Engineer: The target is annotated as a mitogen-activated protein kinase from Mucoromycota: MSSMSVQDAVETLSFPYYDQGLKAVAISDRDGVTLVKCLSSTASPSILEQVLPTTFAVANAQASKLGLKKNKSIVSIFGLHQVVQLDQSPLIITMVANAHANTGALLDLGNALKEITQVIVNAMQKQQAGNGGVV

The starting nanobody is: QVQLVESGGGLVQAGGSLRLSCAASGFIFKILAVHWYRQAPGKEREWVAAIDLIVGPTHYADSVKGRFTISRDNAKNTVYLQMNSLKPEDTAVYYCNVLSTDEAGIFNNYWGQGTQVTVSS

The two are predicted to dock like this:
């Protein structure tokens, strides 16, 4: 048994999806600051730009005005790619895959990754509580 | 210290079947995923199959799709790899790998000692 980083945990969950068309996974804040980034061996690092999470934050706010409460996810399908993003406030999960990847499978990965994002959120809240005690 | 124990390996003729088991020697707080890997003599360790225990999907390397099935028995807290239509190229030591999180939110990686599978032609 050995401890592993958050980065390694995300890679372990994401790895089986690379041969199913997954190219990249990121966990970021709403300002586009990347906390975790995993790429398939064939993907360009440029496929995960800070614009993806900041664009999601704006788009999701607009989608939440549809009268059905807060929107949870957005799937964007383009000619060669699809982007699946999940709201895990204060974090965003972003997945980029080829356009023909199974969207349901990507949503399954996103839901599994929520376990990891919750660990990050809990750590952030614990750090904020400690800092508040100092200030 | 918790260790994983693989069992069910052995010698089998081509076309035969084996079922491997992966069980923990003790308690693991929360298991997120189980992977099977294999390593043939003189080769790199190769990923074989995975099961996501959060949502449930299973995944397979192309070389084993349609022949191998990964599954879980929740009652026994055991993960299985059913290997059908075995080929000589499946000969390897098979390892299970467990990704878990503990109560403190630390991610842990467990490995078994391996079980030998030998497929004769």
């Amino acid at each position: 048994m050995s401890s592993m980083s958050v980065q390694d945990a995300v890679e372990t969950l994401s790895f089986p999806y690379y041969d199913q068309g997954l190219k990249a996974v990121a966990i970021s804040d709403r300002d586009g600051v990347t906390l975790v980034k995993c790429l398939s061996s064939t993907a360009s690092p440029s496929i995960l730009e800070q614009v993806l999470p900041t664009t999601f934050a704006v788009a999701n706010a607009q989608a939440s005005k549809l009268g059905l409460k807060k929107n949870k996810s957005i799937v964007s399908i383009f000619g060669l790619h699809q982007v699946v993003q999940l709201d895990q406030s204060p974090l965003i999960i972003t997945m980029v895959a080829n356009a023909h990847a199974n969207t349901g499978a990507l949503l399954d990965l996103g839901n599994a990754l929520k376990e990891i994002t919750q660990v990050i959120v809990n750590a952030m809240q614990k750090q904020q509580a400690g800092n508040g005690g100092v200030v | 210290q918790v260790q994983l124990v693989e069992s069910g390996g052995g010698l089998v003729q081509a076309g035969g079947s084996l079922r491997l088991s992966c069980a923990a020697s003790g308690f693991i707080f929360k298991i997120l995923a189980v992977h099977w890997y294999r390593q043939a003599p003189g080769k790199e360790r190769e990923w074989v199959a995975a099961i996501d225990l959060i949502v449930g999907p299973t995944h397979y390397a192309d070389s084993v799709k349609g022949r191998f099935t990964i599954s879980r028995d929740n009652a026994k807290n055991t993960v299985y790899l059913q290997m059908n239509s075995l080929k000589p190229e499946d000969t390897a030591v098979y390892y299970c790998n467990v990704l878990s999180t503990d109560e403190a939110g630390i991610f842990n990686n467990y490995w078994g000692q391996g079980t030998q599978v030998t497929v004769s032609s």

How does it sit?

Analyst: Structures and binding effects here are all computed, not measured. Numbering runs sequentially along each chain, without an antibody scheme.

The binder's CDR3 pairs backbones with target S2 and M4, while its L99 and F107 rest on largely nonpolar helical surface. In CDR1, K30 and L32 meet target E115, and H35 hydrogen-bonds to target T12. CDR2 and framework W47 cover patches around target A112 and P16.

Engineer: Verdict on L99F?

Analyst: Beneficial, by prediction, so it becomes the current lead. Both side chains touch target M4, A9, T12 and L13, and the larger ring may fill that patch better, although binder F107 stops packing against target M4.

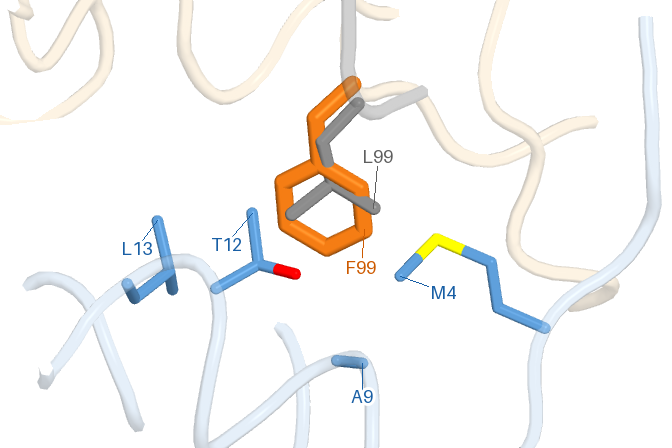
L99F beside target M4, A9, T12 and L13, with the old side chain gray, the new one orange and target residues blue. In every panel, a dashed line is a polar contact in that particular model; the text counts only contacts that most of the models share.

Engineer: Is P57I an upgrade over the current lead?

Analyst: No, a predicted sideways move, so proline stays. Isoleucine keeps the contact with target D108, while binder V55 loses target D108, N111 and A112 at no apparent cost.

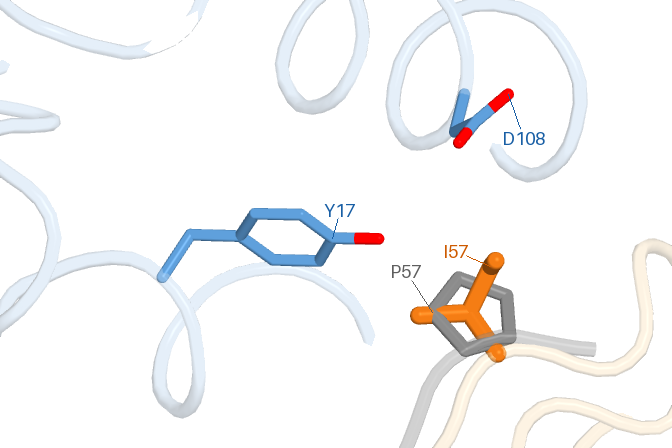
P57I with target Y17 and D108.

Engineer: Would N108F compromise the binder's hold?

Analyst: Unlikely; the modelled hold stays about the same. The ring keeps target M1 and adds S3, but binder L32 loses target E115 and binder F107 loses target V6, perhaps cancelling the gain. Asparagine stays.

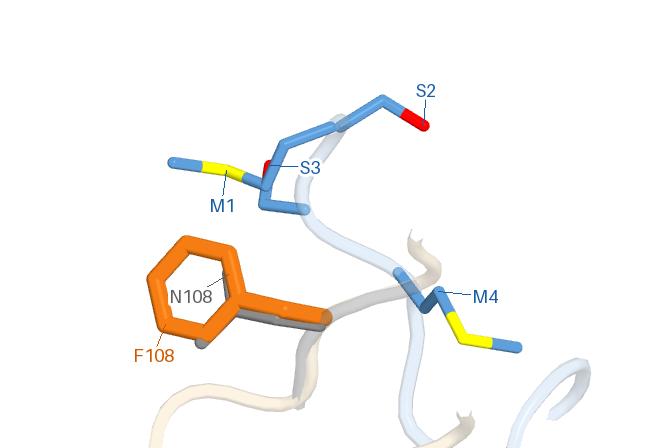
N108F with target M1, S2, S3 and M4.

Engineer: V55T+N109S: good idea or bad idea?

Analyst: Good idea: predicted affinity rises, and both join the current lead. Threonine keeps valine's contacts with target N111 and A112 but drops D108. Serine, like asparagine, bonds through its backbone to target S2 and touches M4. The contacts don't explain the gain, and neither mutation can be credited alone.

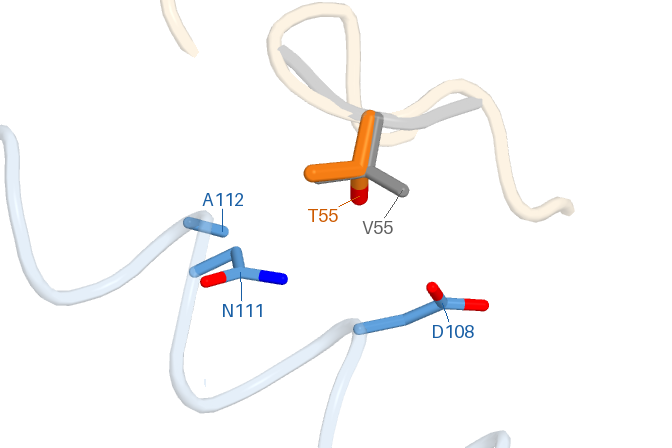
V55T with target D108, N111 and A112.

Engineer: Is the T101V+A104G variant an improvement?

Analyst: Yes, a computed improvement, and both are carried forward. Binder position 101 only grazes target V119 before and after, and 104 has no lasting contact either way. Glycine might let CDR3 settle differently, but the contacts offer no explanation.

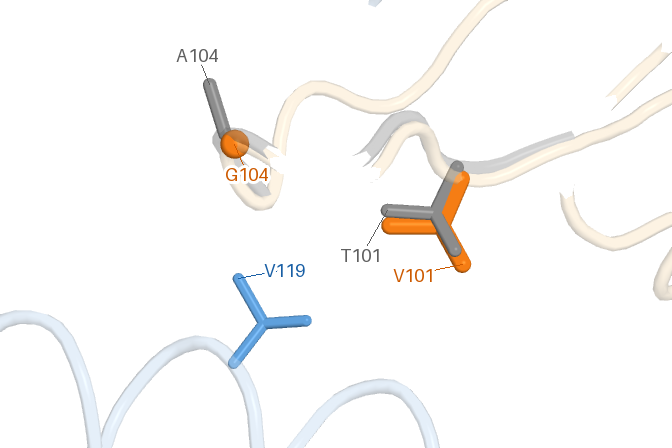
T101V+A104G with target V119.

Engineer: Judge L32Y+G105P: does binding drop?

Analyst: Yes, predicted binding drops sharply, so neither is kept. Binder position 32 trades target E115 for I116, while 105 goes from brushing target V119 to resting on A123. Tyrosine may be too bulky, or proline may restrict a loop that needs glycine's freedom.

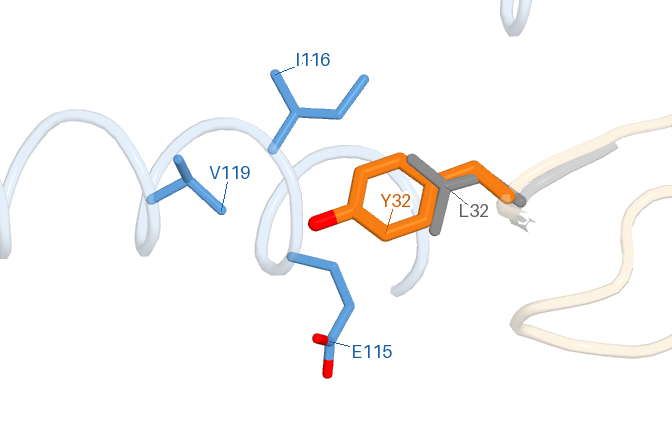
L32Y with target E115, I116 and V119.

Engineer: Verdict on H35Y+S109G?

Analyst: Neutral in the model, leaving the current lead unchanged. Tyrosine preserves histidine's hydrogen bond to the target T12 backbone and its packing against T12 and F15. Glycine loses target M4 but keeps the backbone bond to S2, which needs no side chain. Binder A50 also gains target P16.

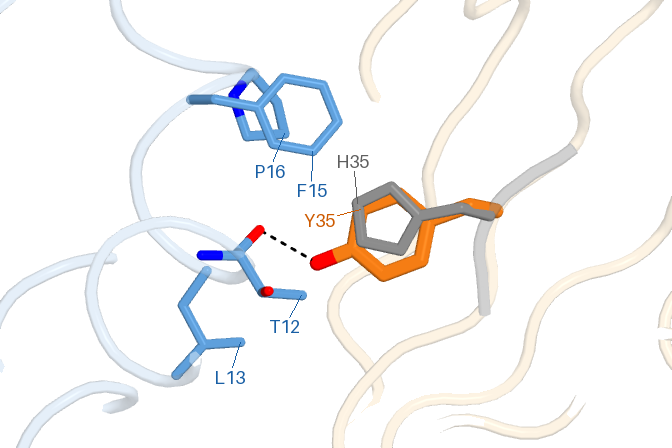
H35Y with target T12, L13, F15 and P16.

Engineer: Is L32V+N108D an upgrade?

Analyst: No, a large predicted downgrade, and it is discarded. Valine touches target L13 instead of E115, while aspartate still meets target M1. Binder T55 loses target A112, though binder F107 regains packing with target M4. The shorter side chain at 32 or the new negative charge could be responsible.

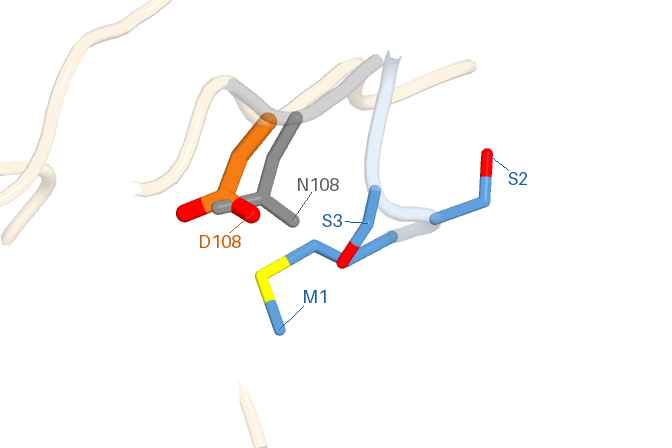
N108D with target M1, S2 and S3.

Engineer: Would T55I loosen the hold?

Analyst: Unlikely; the expected hold is about the same, so threonine stays. Isoleucine adds target D108 to N111 and A112, and binder I54 reaches target L13. Extra contact need not help, and this site seems to accept polar and nonpolar branched side chains alike.

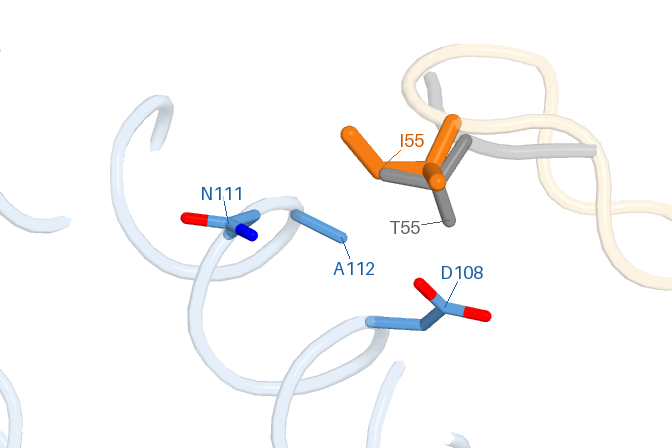
T55I with target D108, N111 and A112.

Engineer: L32A+N108D: good idea or bad idea?

Analyst: Bad idea; predicted binding falls steeply, and the pair is dropped. The binder cannot be placed reliably, so the fate of the contacts with target E115 and M1 is unknown. Every variant replacing binder L32 so far fares much worse, suggesting leucine matters, but each carries a second mutation.

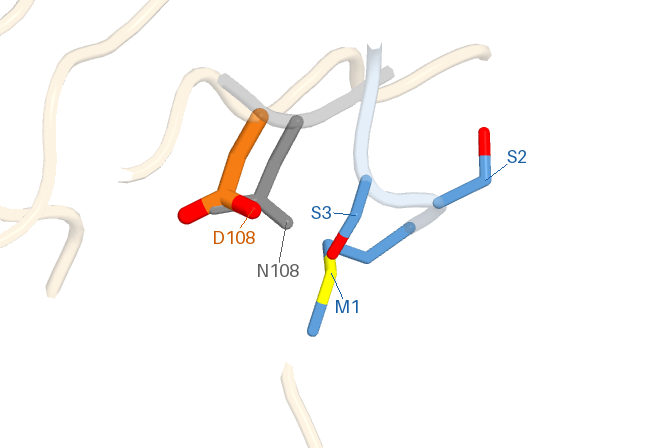
N108D with target M1, S2 and S3.

Engineer: Does F99T+S109M improve on the current lead?

Analyst: No, it is predicted to be on par and isn't adopted. Threonine keeps target M4 but gives up A9, T12 and L13, while methionine retains serine's contacts. Elsewhere, binder H35 and A50 gain target P16, and binder D52 hydrogen-bonds to target Y17, which may compensate for the missing ring.

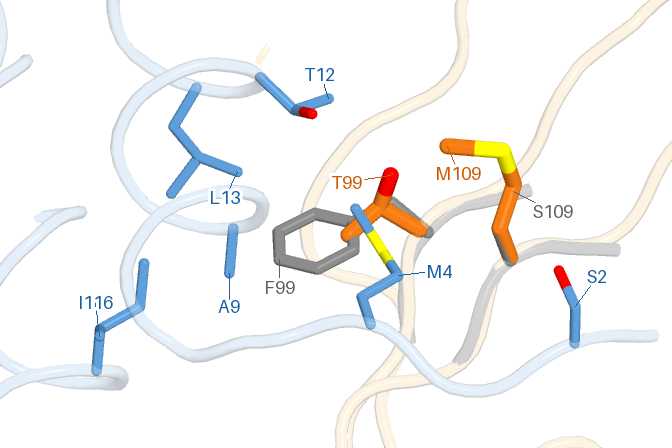
F99T+S109M with target S2, M4, A9, T12, L13 and I116.

Engineer: Judge H35W: does binding drop?

Analyst: Yes, computed binding drops a long way, so histidine stays. Tryptophan adds target P16 to T12 and F15 but loses the hydrogen bond to the T12 backbone. The current lead's salt bridge from binder K65 to target D19 also goes. Histidine and tyrosine both make that hydrogen bond, so the fused ring probably fits poorly.

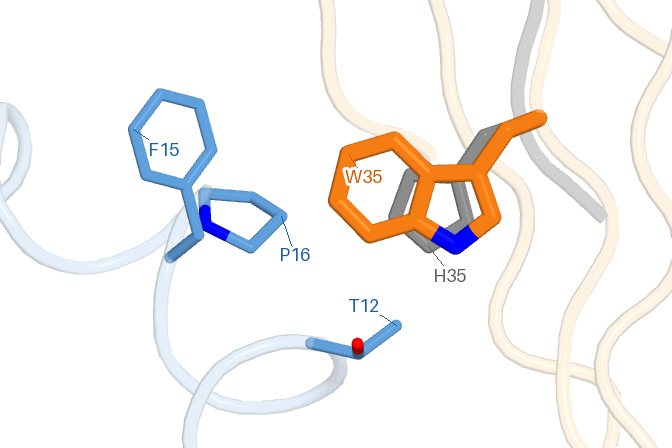
H35W with target T12, F15 and P16.

Engineer: Verdict on Y110Q?

Analyst: Neutral, as predicted binding goes, and tyrosine remains. Glutamine lies against target M1 just as tyrosine does, suggesting this contact needs no aromatic ring.

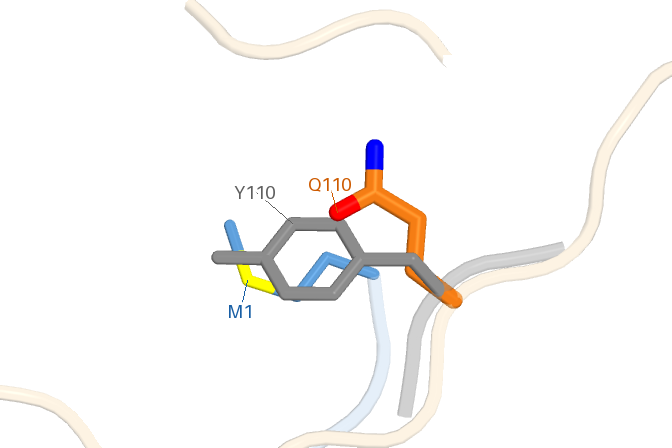
Y110Q with target M1.

Engineer: Is S109F an upgrade?

Analyst: No, a modelled downgrade, so serine stays. Phenylalanine keeps the backbone bond to target S2 and the contact with M4, and adds T12. Those contacts don't explain the loss, though a rigid ring may crowd a spot that accommodates smaller residues or flexible methionine.

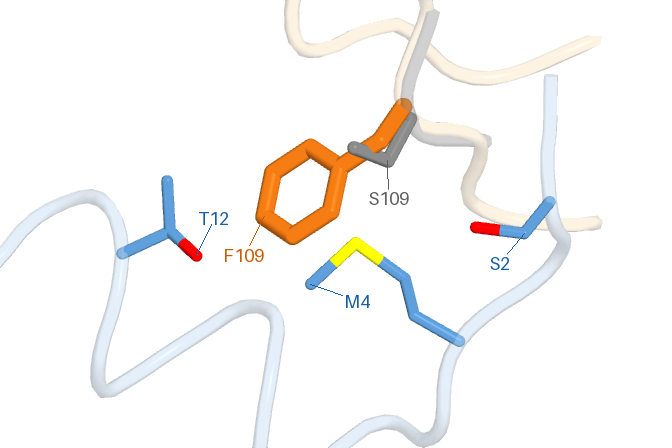
S109F with target S2, M4 and T12.

Engineer: Would A50L+F107M compromise the hold?

Analyst: Yes, severely according to the prediction, so neither is kept. Leucine presses against target P16, which alanine only skims. Methionine keeps phenylalanine's backbone bond to target M4 and its contacts with V6, A9, I116 and V119. Binder V101 gains target V119, but binder T55 loses target N111 and A112, and the salt bridge to target D19 breaks. Added bulk at 50 may shift the binder, or methionine may fill the ring's space poorly.

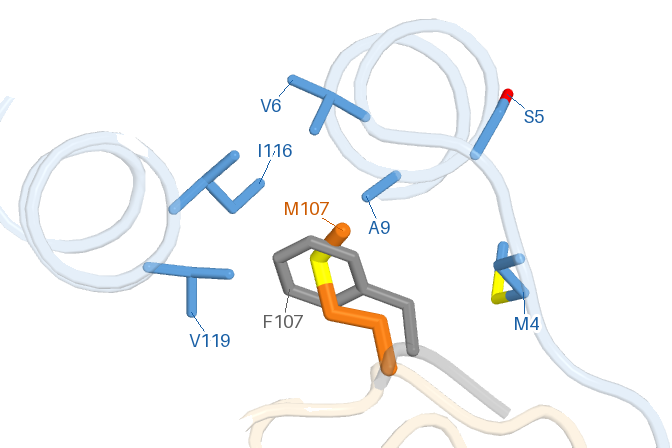
F107M with target M4, S5, V6, A9, I116 and V119.

Engineer: G104S+G105S: good idea or bad idea?

Analyst: Neither, really. Predicted binding holds steady, and the glycines stay. Binder position 104 still finds no stable partner, while 105 settles more fully against target V119 and binder F107 picks up packing with target M4, without evident benefit.

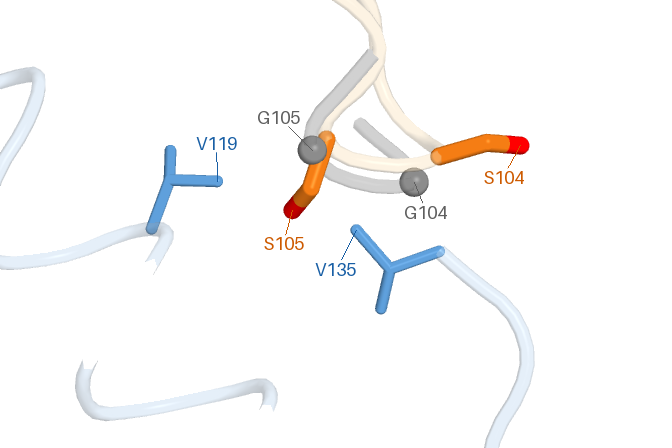
G104S+G105S with target V119 and V135.

Engineer: Which design comes out best?

Analyst: The one carrying L99F+V55T+N109S+T101V+A104G. It is predicted to bind far better than the start, with a confidently modelled interface: QVQLVESGGGLVQAGGSLRLSCAASGFIFKILAVHWYRQAPGKEREWVAAIDLITGPTHYADSVKGRFTISRDNAKNTVYLQMNSLKPEDTAVYYCNVFSVDEGGIFNSYWGQGTQVTVSS

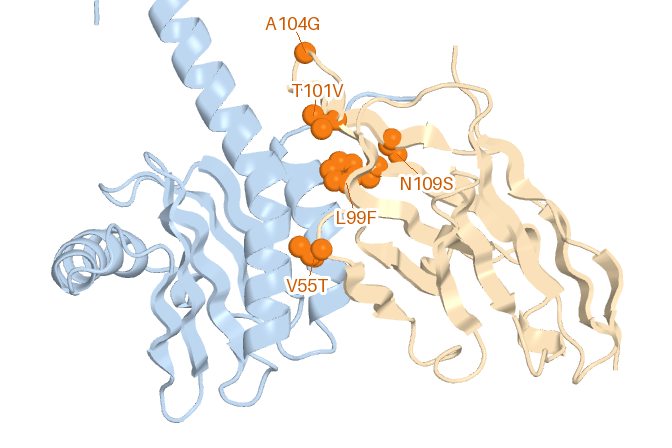
The final complex, with the target pale blue, the binder pale orange and side chains that differ from the start as orange spheres.

Engineer: So what does this target want from a binder?

Analyst: The predictions favor nonpolar packing on its helices, with binder F99 against target A9, T12 and L13, and binder F107 against target V6, I116 and V119. Only L99F is an isolated gain, and even that ring is dispensable in F99T+S109M. Binder 107 and 109 pair backbones with target M4 and S2, and small serine suits 109.

They also favor a ring at binder 35 that can hydrogen-bond to the target T12 backbone, and probably leucine at binder 32. Binder K30 and K65 supply salt bridges to target E115 and D19, while binder W47 and H59 cover target P16, though none of these is varied. Binder 55, 57 and 110 appear more forgiving.

The predictions argue against tryptophan at 35 and phenylalanine at 109. Replacing L32 is also suspect, as are G105P, N108D, A50L and F107M, but that evidence comes only from paired mutations.